Designing a nanobody against the putative mRNA interferase YoeB

The target is a putative mRNA interferase, YoeB, from Bacteroidota, and the sequence used here may be one domain of the protein.

Target sequence: MTFYKIAFTDEARNDVILSKKSNKQVYKKLVALFLELEEHPRTGTGKPKQLKTGKYAGMYSRRITDGHRLVYSINDNTCIVLVLSARDHYGDK

Starting nanobody: QLQLVESGGGLVQAGGSMRLSCAASRNIDDYIMGWHRQAPGKQRELVAKIFGGRTNYADSVKGRFTISRDNTKNTVYLQMNSLKVEDTAVYYCAATDYLGELQYWGQGTQVTVSS

Modelled complex:
Amino acid sequence: MTFYKIAFTDEARNDVILSKKSNKQVYKKLVALFLELEEHPRTGTGKPKQLKTGKYAGMYSRRITDGHRLVYSINDNTCIVLVLSARDHYGDK
Amino acid sequence: QLQLVESGGGLVQAGGSMRLSCAASRNIDDYIMGWHRQAPGKQRELVAKIFGGRTNYADSVKGRFTISRDNTKNTVYLQMNSLKVEDTAVYYCAATDYLGELQYWGQGTQVTVSS
């Protein structure tokens, strides 16, 4: 069984820090998602899907809450899931 | 700030069972609670972790060990079944997060599995 390690970009780490400080519901859902990613990064909670367009094309997303999404990449050779973003996405605009 | 105290270790025959407890000095709801172990001459390794209703296990213990928690007692448990000699180690309770900012450890409890 393959077990993935979670890594963070600086921006994603800051997103998680902000949620811990200011939105406990989002933070707790993030932590639960990270446990899933370690075992099954392509399936599970939050309607995981591969993004097809935009700056994250080829990456994966999961819904955290109605207005927040988790964006990450999966490297099966290194068994690393790199978290790229964990933020409010209504204002991606 | 958060104190963790393990108990329940001891000597057990191979094939036997043992339950470890980890009592926390305050609420543990926001932490990833886990059990780690260190055998003589080896690096400390993760055994199991729990957050909310979700658990992860090391492959070497899957199907044999169960992590659980009792919210009314701020206590985390490790039920260890079908014990093997290679499970012999000091077992540590830990409270951590994915940010790496918070790590609290207990003093450890010895588990010795004899053949």

Residues are numbered sequentially along each chain, without an antibody numbering scheme. The site on the target is mostly helical. It includes hydrophobic residues such as Val16, Ile17, Val31, Phe34 and Leu35, with Ile6 and Phe8 contributed by a strand. It also has basic residues (Arg13, Lys20, Lys24, Lys28) and acidic ones (Glu36, Glu38, Glu39). The nanobody meets it with all three binding loops, CDR1, CDR2 and CDR3.

All structures and binding outcomes here are computational estimates, and none has been measured. Each step makes substitutions in the running best, initially the starting nanobody.

The predicted verdict on p.Asp30Trp + p.Phe51Leu is greatly reduced binding. In the starting binder, Asp30 of CDR1 forms salt bridges with target Lys24 and Lys28, while Phe51 of CDR2 rests against target Lys28, Val31 and Leu35. Tryptophan removes the charge and leucine removes the ring. The variant cannot be placed reliably on the target, so its contacts are unknown, and either change could be responsible.

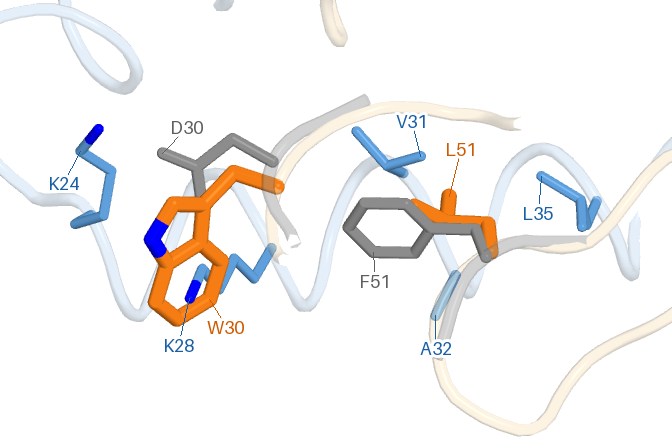
Substitutions p.Asp30Trp + p.Phe51Leu are overlaid on the earlier pose near target Lys24, Lys28, Val31 and Leu35, with old side chains gray, new ones orange and target residues blue. The close-ups each come from a single predicted structure, whose polar contacts are dashed; some don't hold up in repeat predictions, and the text doesn't count them.

Once p.Arg54Trp + p.Tyr98Ile is made, the modelled interaction is undermined. Binder Tyr98, in CDR3, lies against target Ile6, Phe8, Val31, Phe34 and Leu35 and hydrogen-bonds to Glu38. The smaller isoleucine keeps only Val31 and Phe34. In CDR2, tryptophan trades the arginine's contact with target Ala32 and salt bridge to Glu36 for contact with Leu35. Poorer filling of the hydrophobic surface is a plausible cause, although neither substitution is tested alone.

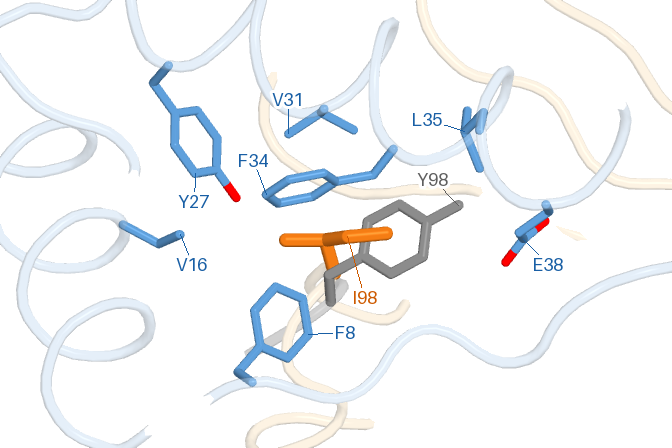
Substitution p.Tyr98Ile is shown with target Phe8, Val31, Phe34, Leu35 and Glu38.

If the binder undergoes p.Phe51Val, its complex is expected to form far less readily. Valine still reaches target Leu35 but loses Lys28 and Val31, and new CDR3 contacts do not compensate. This step isolates one position, and it suggests that a short branched side chain cannot cover the stretch of helix that the ring spans.

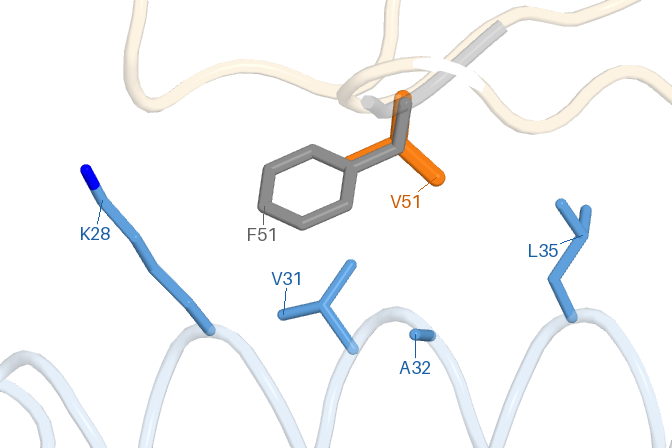
Substitution p.Phe51Val is shown with target Lys28, Val31, Ala32 and Leu35.

For the p.Asp29Phe + p.Leu99Asp variant, computed binding is far weaker than that of the running best. Binder Asp29, in CDR1, only grazes target Lys28, whereas Leu99, in CDR3, sits against target Val16 and Ile17. Putting a carboxylate on that nonpolar patch is probably costly, but there is no dependable model of this complex, and the new phenylalanine may contribute.

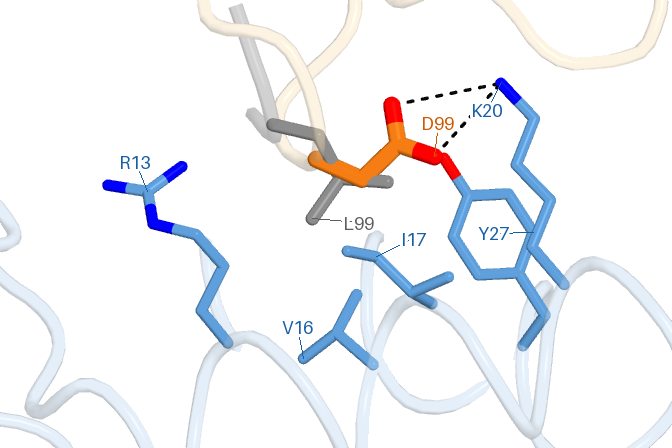
Substitution p.Leu99Asp is shown with target Arg13, Val16 and Ile17.

The verdict on p.Arg54Tyr + p.Thr96Ile is essentially unchanged predicted binding, and the pair is not kept. Binder Tyr54 gives up the salt bridge to target Glu36 and leans on Leu35 and Glu39, while binder position 96, in CDR3, makes no stable contact before or after. The salt bridge therefore appears replaceable.

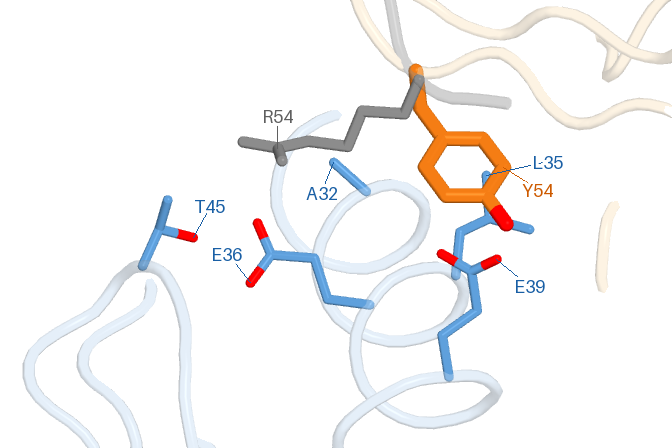
Substitution p.Arg54Tyr is shown with target Leu35, Glu36 and Glu39.

With p.Arg54Trp + p.Asn56Leu in place, the predicted interaction weakens. Binder Asn56, in CDR2, hydrogen-bonds to target Glu38 and the backbone of Leu35. A leucine side chain can do neither and merely brushes target Glu39. Binder Trp54 again settles on target Leu35 without the salt bridge, so the cost may come from either position.

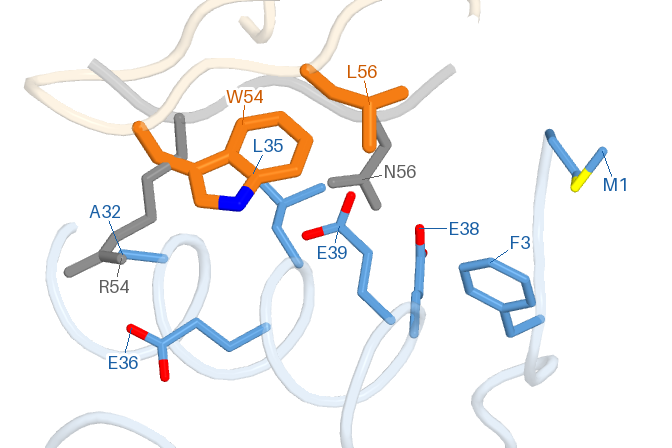
Substitutions p.Arg54Trp + p.Asn56Leu are shown with target Leu35, Glu36, Glu38 and Glu39.

If the binder takes on p.Phe51Pro + p.Asn56Ser, the complex is predicted to form far less readily. No trustworthy pose emerges, so the explanation rests on chemistry. Proline removes the ring that covers target Val31 and may distort CDR2, while serine may be too short to reproduce the asparagine's hydrogen bonds.

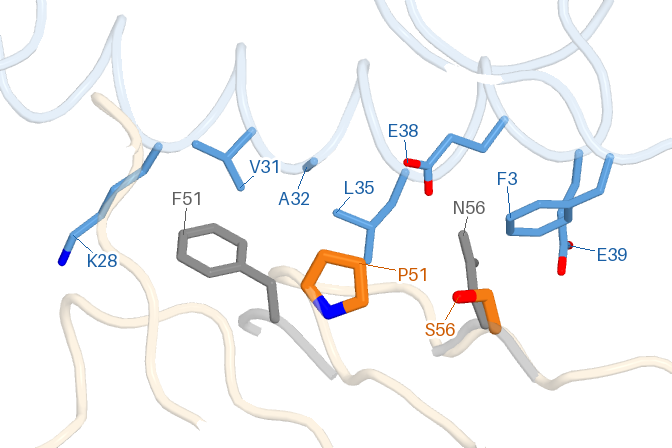
Substitutions p.Phe51Pro + p.Asn56Ser are overlaid on the earlier pose near target Lys28, Val31, Leu35 and Glu38.

The p.Lys49Glu + p.Asp97Ser variant is assessed next, and its modelled binding is weaker than that of the running best. Two salt bridges disappear, one from CDR2 Lys49 to target Glu38 and one from CDR3 Asp97 to target Lys20. The binder also shifts, bringing its Arg26 near the like charge of target Lys24. The original charge pairs may help hold it in register.

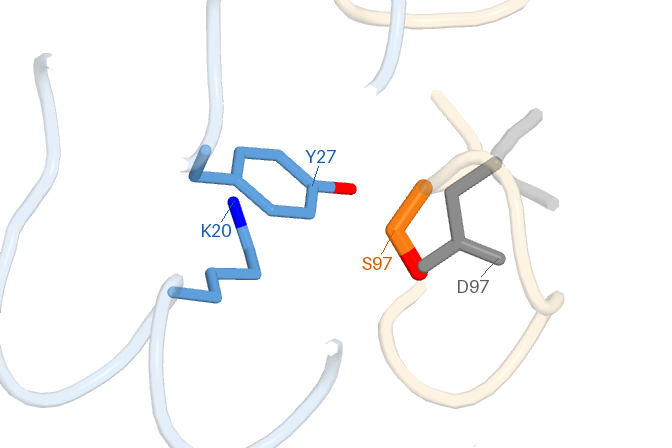
Substitution p.Asp97Ser is shown with target Lys20 and Tyr27.

The computed verdict on p.Asp29Thr + p.Asp97Leu is reduced binding. Neither new residue makes a lasting contact, the salt bridge to target Lys20 is gone, and binder Tyr98 loses some packing. Both pairs that remove binder Asp97 fare worse, which suggests that its charge matters, although neither isolates it.

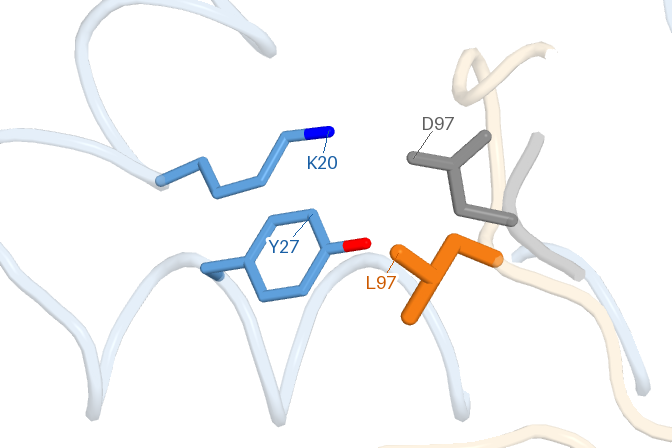
Substitution p.Asp97Leu is shown with target Lys20 and Tyr27.

Once p.Ile50Met + p.Arg54Val is made, the predicted interaction is strengthened, and this variant becomes the running best. Binder Val54 has no salt bridge but fits against target Ala32, Leu35 and Glu36, and Met50, also in CDR2, lightly touches that same leucine. A compact nonpolar residue seems to suit this helical surface, though the credit belongs to the pair.

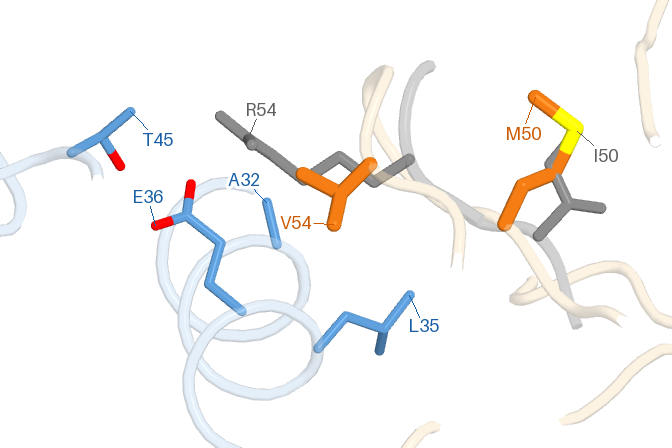
Substitutions p.Ile50Met + p.Arg54Val are shown with target Ala32, Leu35 and Glu36.

If this new binder undergoes p.Gln103Ala, its complex is expected to form about as readily. Neither side chain at this CDR3 position engages the target consistently, which fits the neutral result. The running best keeps glutamine.

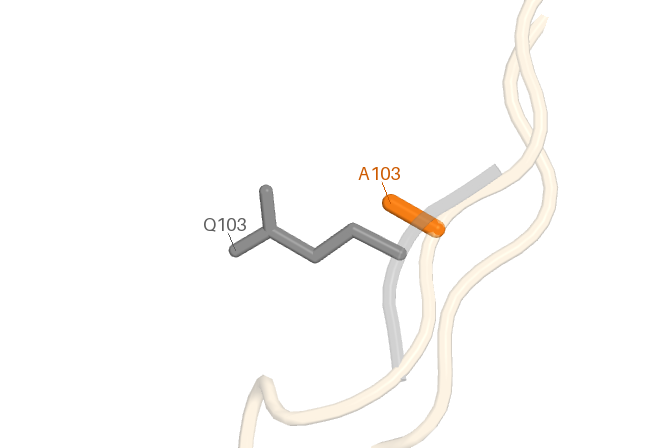
Substitution p.Gln103Ala is shown with no target residue near enough to draw.

For the p.Val54Tyr + p.Tyr98Phe variant, predicted binding is far weaker than that of the running best. Binder Phe98 keeps the hydrophobic contacts but lacks the hydroxyl that bonds to target Glu38. Binder Tyr54 loses target Ala32 while gaining hydrogen bonds to Glu39 and the Leu35 backbone. The missing hydroxyl is a reasonable suspect, but this step also removes the valine of the improved pair, so the two effects cannot be separated.

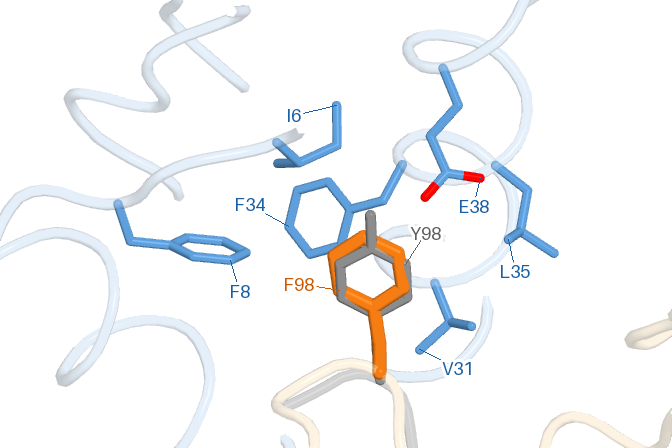
Substitution p.Tyr98Phe is shown with target Phe8, Val31, Phe34 and Glu38.

The modelled verdict on p.Ala58Ile is roughly unchanged binding. Binder Ala58, in CDR2, only skims target Met1, and isoleucine finds no stable contact. Extra hydrophobic bulk seems to offer little at this edge of the interface, and it is not carried forward.

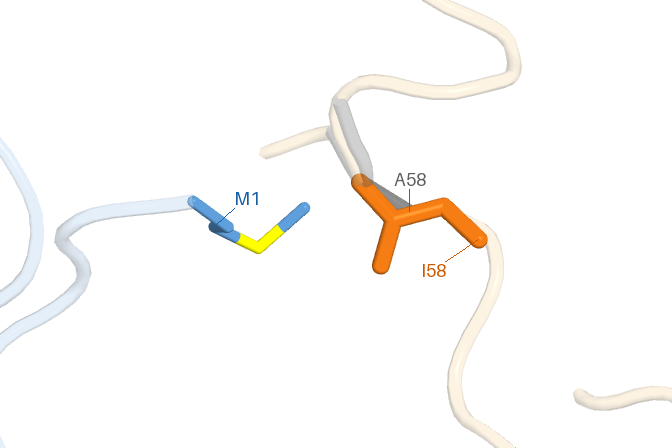
Substitution p.Ala58Ile is shown with target Met1.

Once p.Ile32Val + p.Leu99Ile is introduced, the computed interaction grows stronger, and both substitutions join the running best. Binder Ile99 keeps the leucine's contacts with target Phe8, Val16 and Ile17, adds Arg13 and Tyr27, and hydrogen-bonds through its backbone to Arg13. In CDR1, position 32 moves its contact from target Val31 to Leu35. Binder Glu101 also gains a salt bridge to target Arg13. Isoleucine's different branching may fit the patch better, although the valine could contribute too.

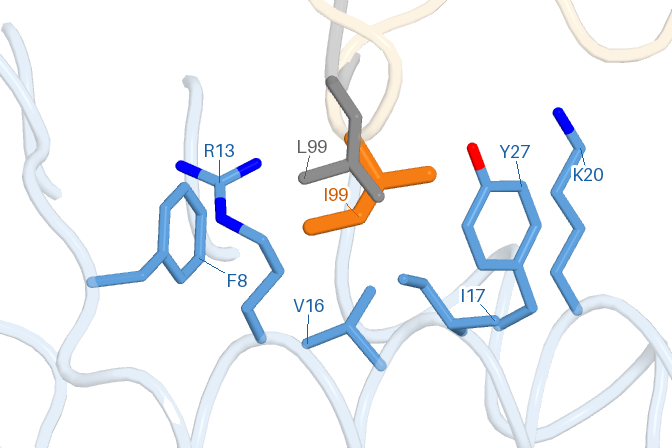
Substitution p.Leu99Ile is shown with target Phe8, Arg13, Val16, Ile17 and Tyr27.

If the binder undergoes p.Gly100Thr, the complex is predicted to form more readily, and the substitution is kept. The contacts do not explain this well. The new CDR3 threonine only grazes target Lys20, where glycine had no regular partner, and binder Glu101 loses its salt bridge. Replacing a flexible glycine might steady the loop, but that is conjecture.

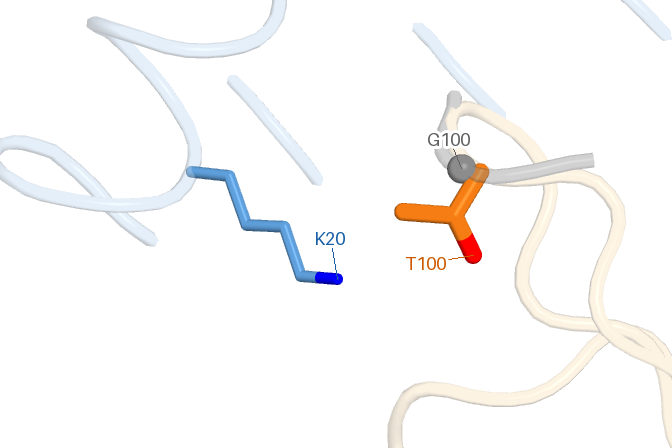
Substitution p.Gly100Thr is shown with target Lys20.

The p.Phe51Tyr variant has weaker predicted binding than the running best. Binder Phe51 now lies on target Lys28, Val31 and Ala32, and tyrosine keeps these and adds Leu35. However, binder Asp30 loses its salt bridge to target Lys28, so accommodating the hydroxyl may disturb the neighboring charge pair.

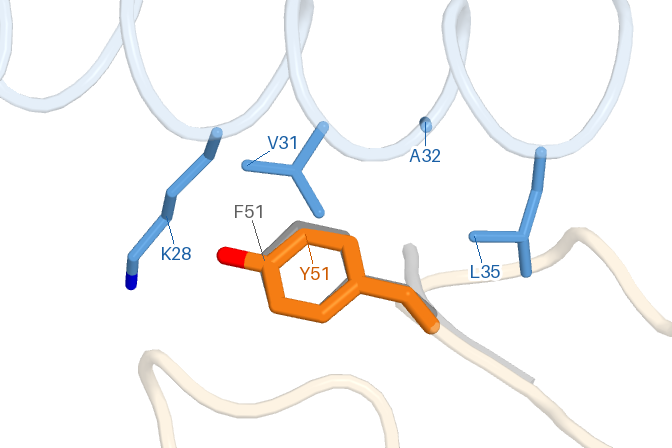
Substitution p.Phe51Tyr is shown with target Lys28, Val31, Ala32 and Leu35.

The predicted verdict on p.Asp30Tyr + p.Ile99Leu is reduced binding. Binder Tyr30 lies against target Lys24, Tyr27 and Lys28 but cannot form the aspartate's salt bridges. Binder Leu99 gains target Lys20 but no longer nestles against Phe8 or Arg13, and binder Tyr98 also loses target Phe8. Both the lost charge and the altered fit could matter.

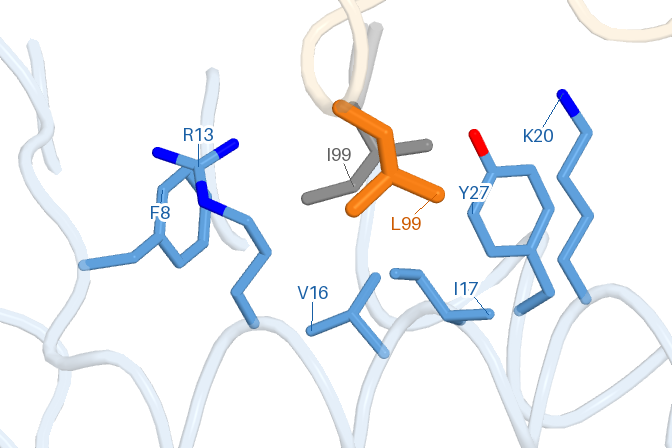
Substitution p.Ile99Leu is shown with target Phe8, Arg13, Val16, Ile17 and Lys20.

Once p.Phe51His is made, the modelled interaction is undermined. The smaller, more polar ring keeps target Lys28 and Val31 but loses Ala32, and the salt bridge from binder Asp30 to target Lys28 again disappears. Together with the valine and tyrosine results, this suggests that the position needs a ring that is both broad and nonpolar.

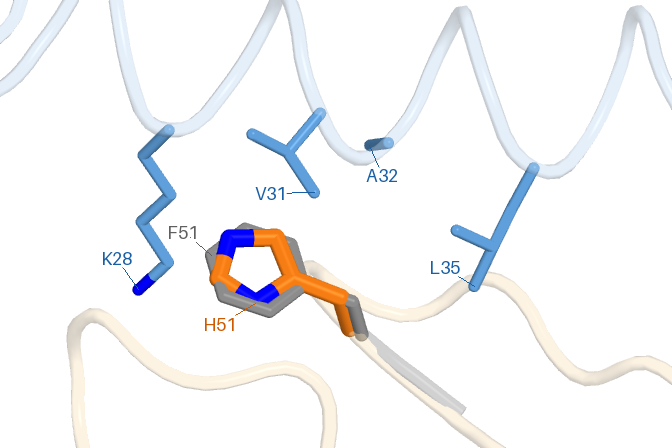
Substitution p.Phe51His is shown with target Lys28, Val31 and Ala32.

The best design overall carries p.Ile32Val + p.Ile50Met + p.Arg54Val + p.Leu99Ile + p.Gly100Thr. Its predicted binding is far better than that of the starting nanobody, and its interface is modelled with confidence.

Final sequence: QLQLVESGGGLVQAGGSMRLSCAASRNIDDYVMGWHRQAPGKQRELVAKMFGGVTNYADSVKGRFTISRDNTKNTVYLQMNSLKVEDTAVYYCAATDYITELQYWGQGTQVTVSS

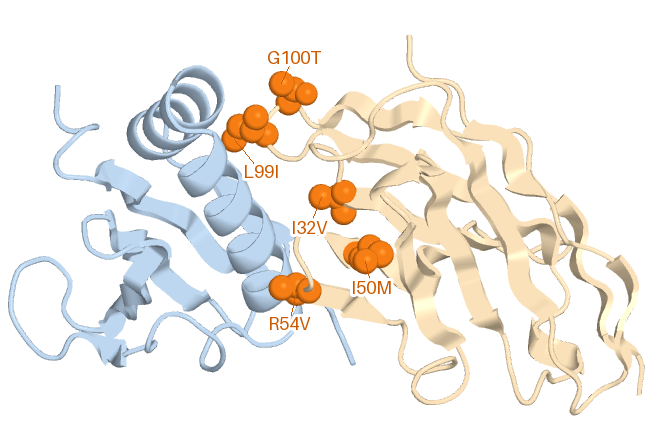
The whole final complex is shown with the target pale blue, the binder pale orange and the side chains that differ from the start as orange spheres.

Against this target, the predictions favor a closely fitted hydrophobic center. Binder Phe51 covers the helix around target Val31, Tyr98 combines nonpolar packing with a hydrogen bond to target Glu38, and Ile99 fills the patch around target Phe8, Val16 and Ile17. Compact valines at binder positions 32 and 54 meet target Leu35. These valines, Met50 and Ile99 are supported only as members of pairs, whereas Thr100 helps on its own.

Around that center, the predictions favor complementary polar groups: binder Asp30 for target Lys24 and Lys28, binder Asp97 for target Lys20, binder Lys49 for target Glu38, and binder Asn56 for the backbone of target Leu35. They argue most directly against shrinking binder Phe51 or making it more polar. Paired substitutions also caution against removing those polar partners, replacing Tyr98, putting tryptophan at position 54 or placing a negative charge at position 99.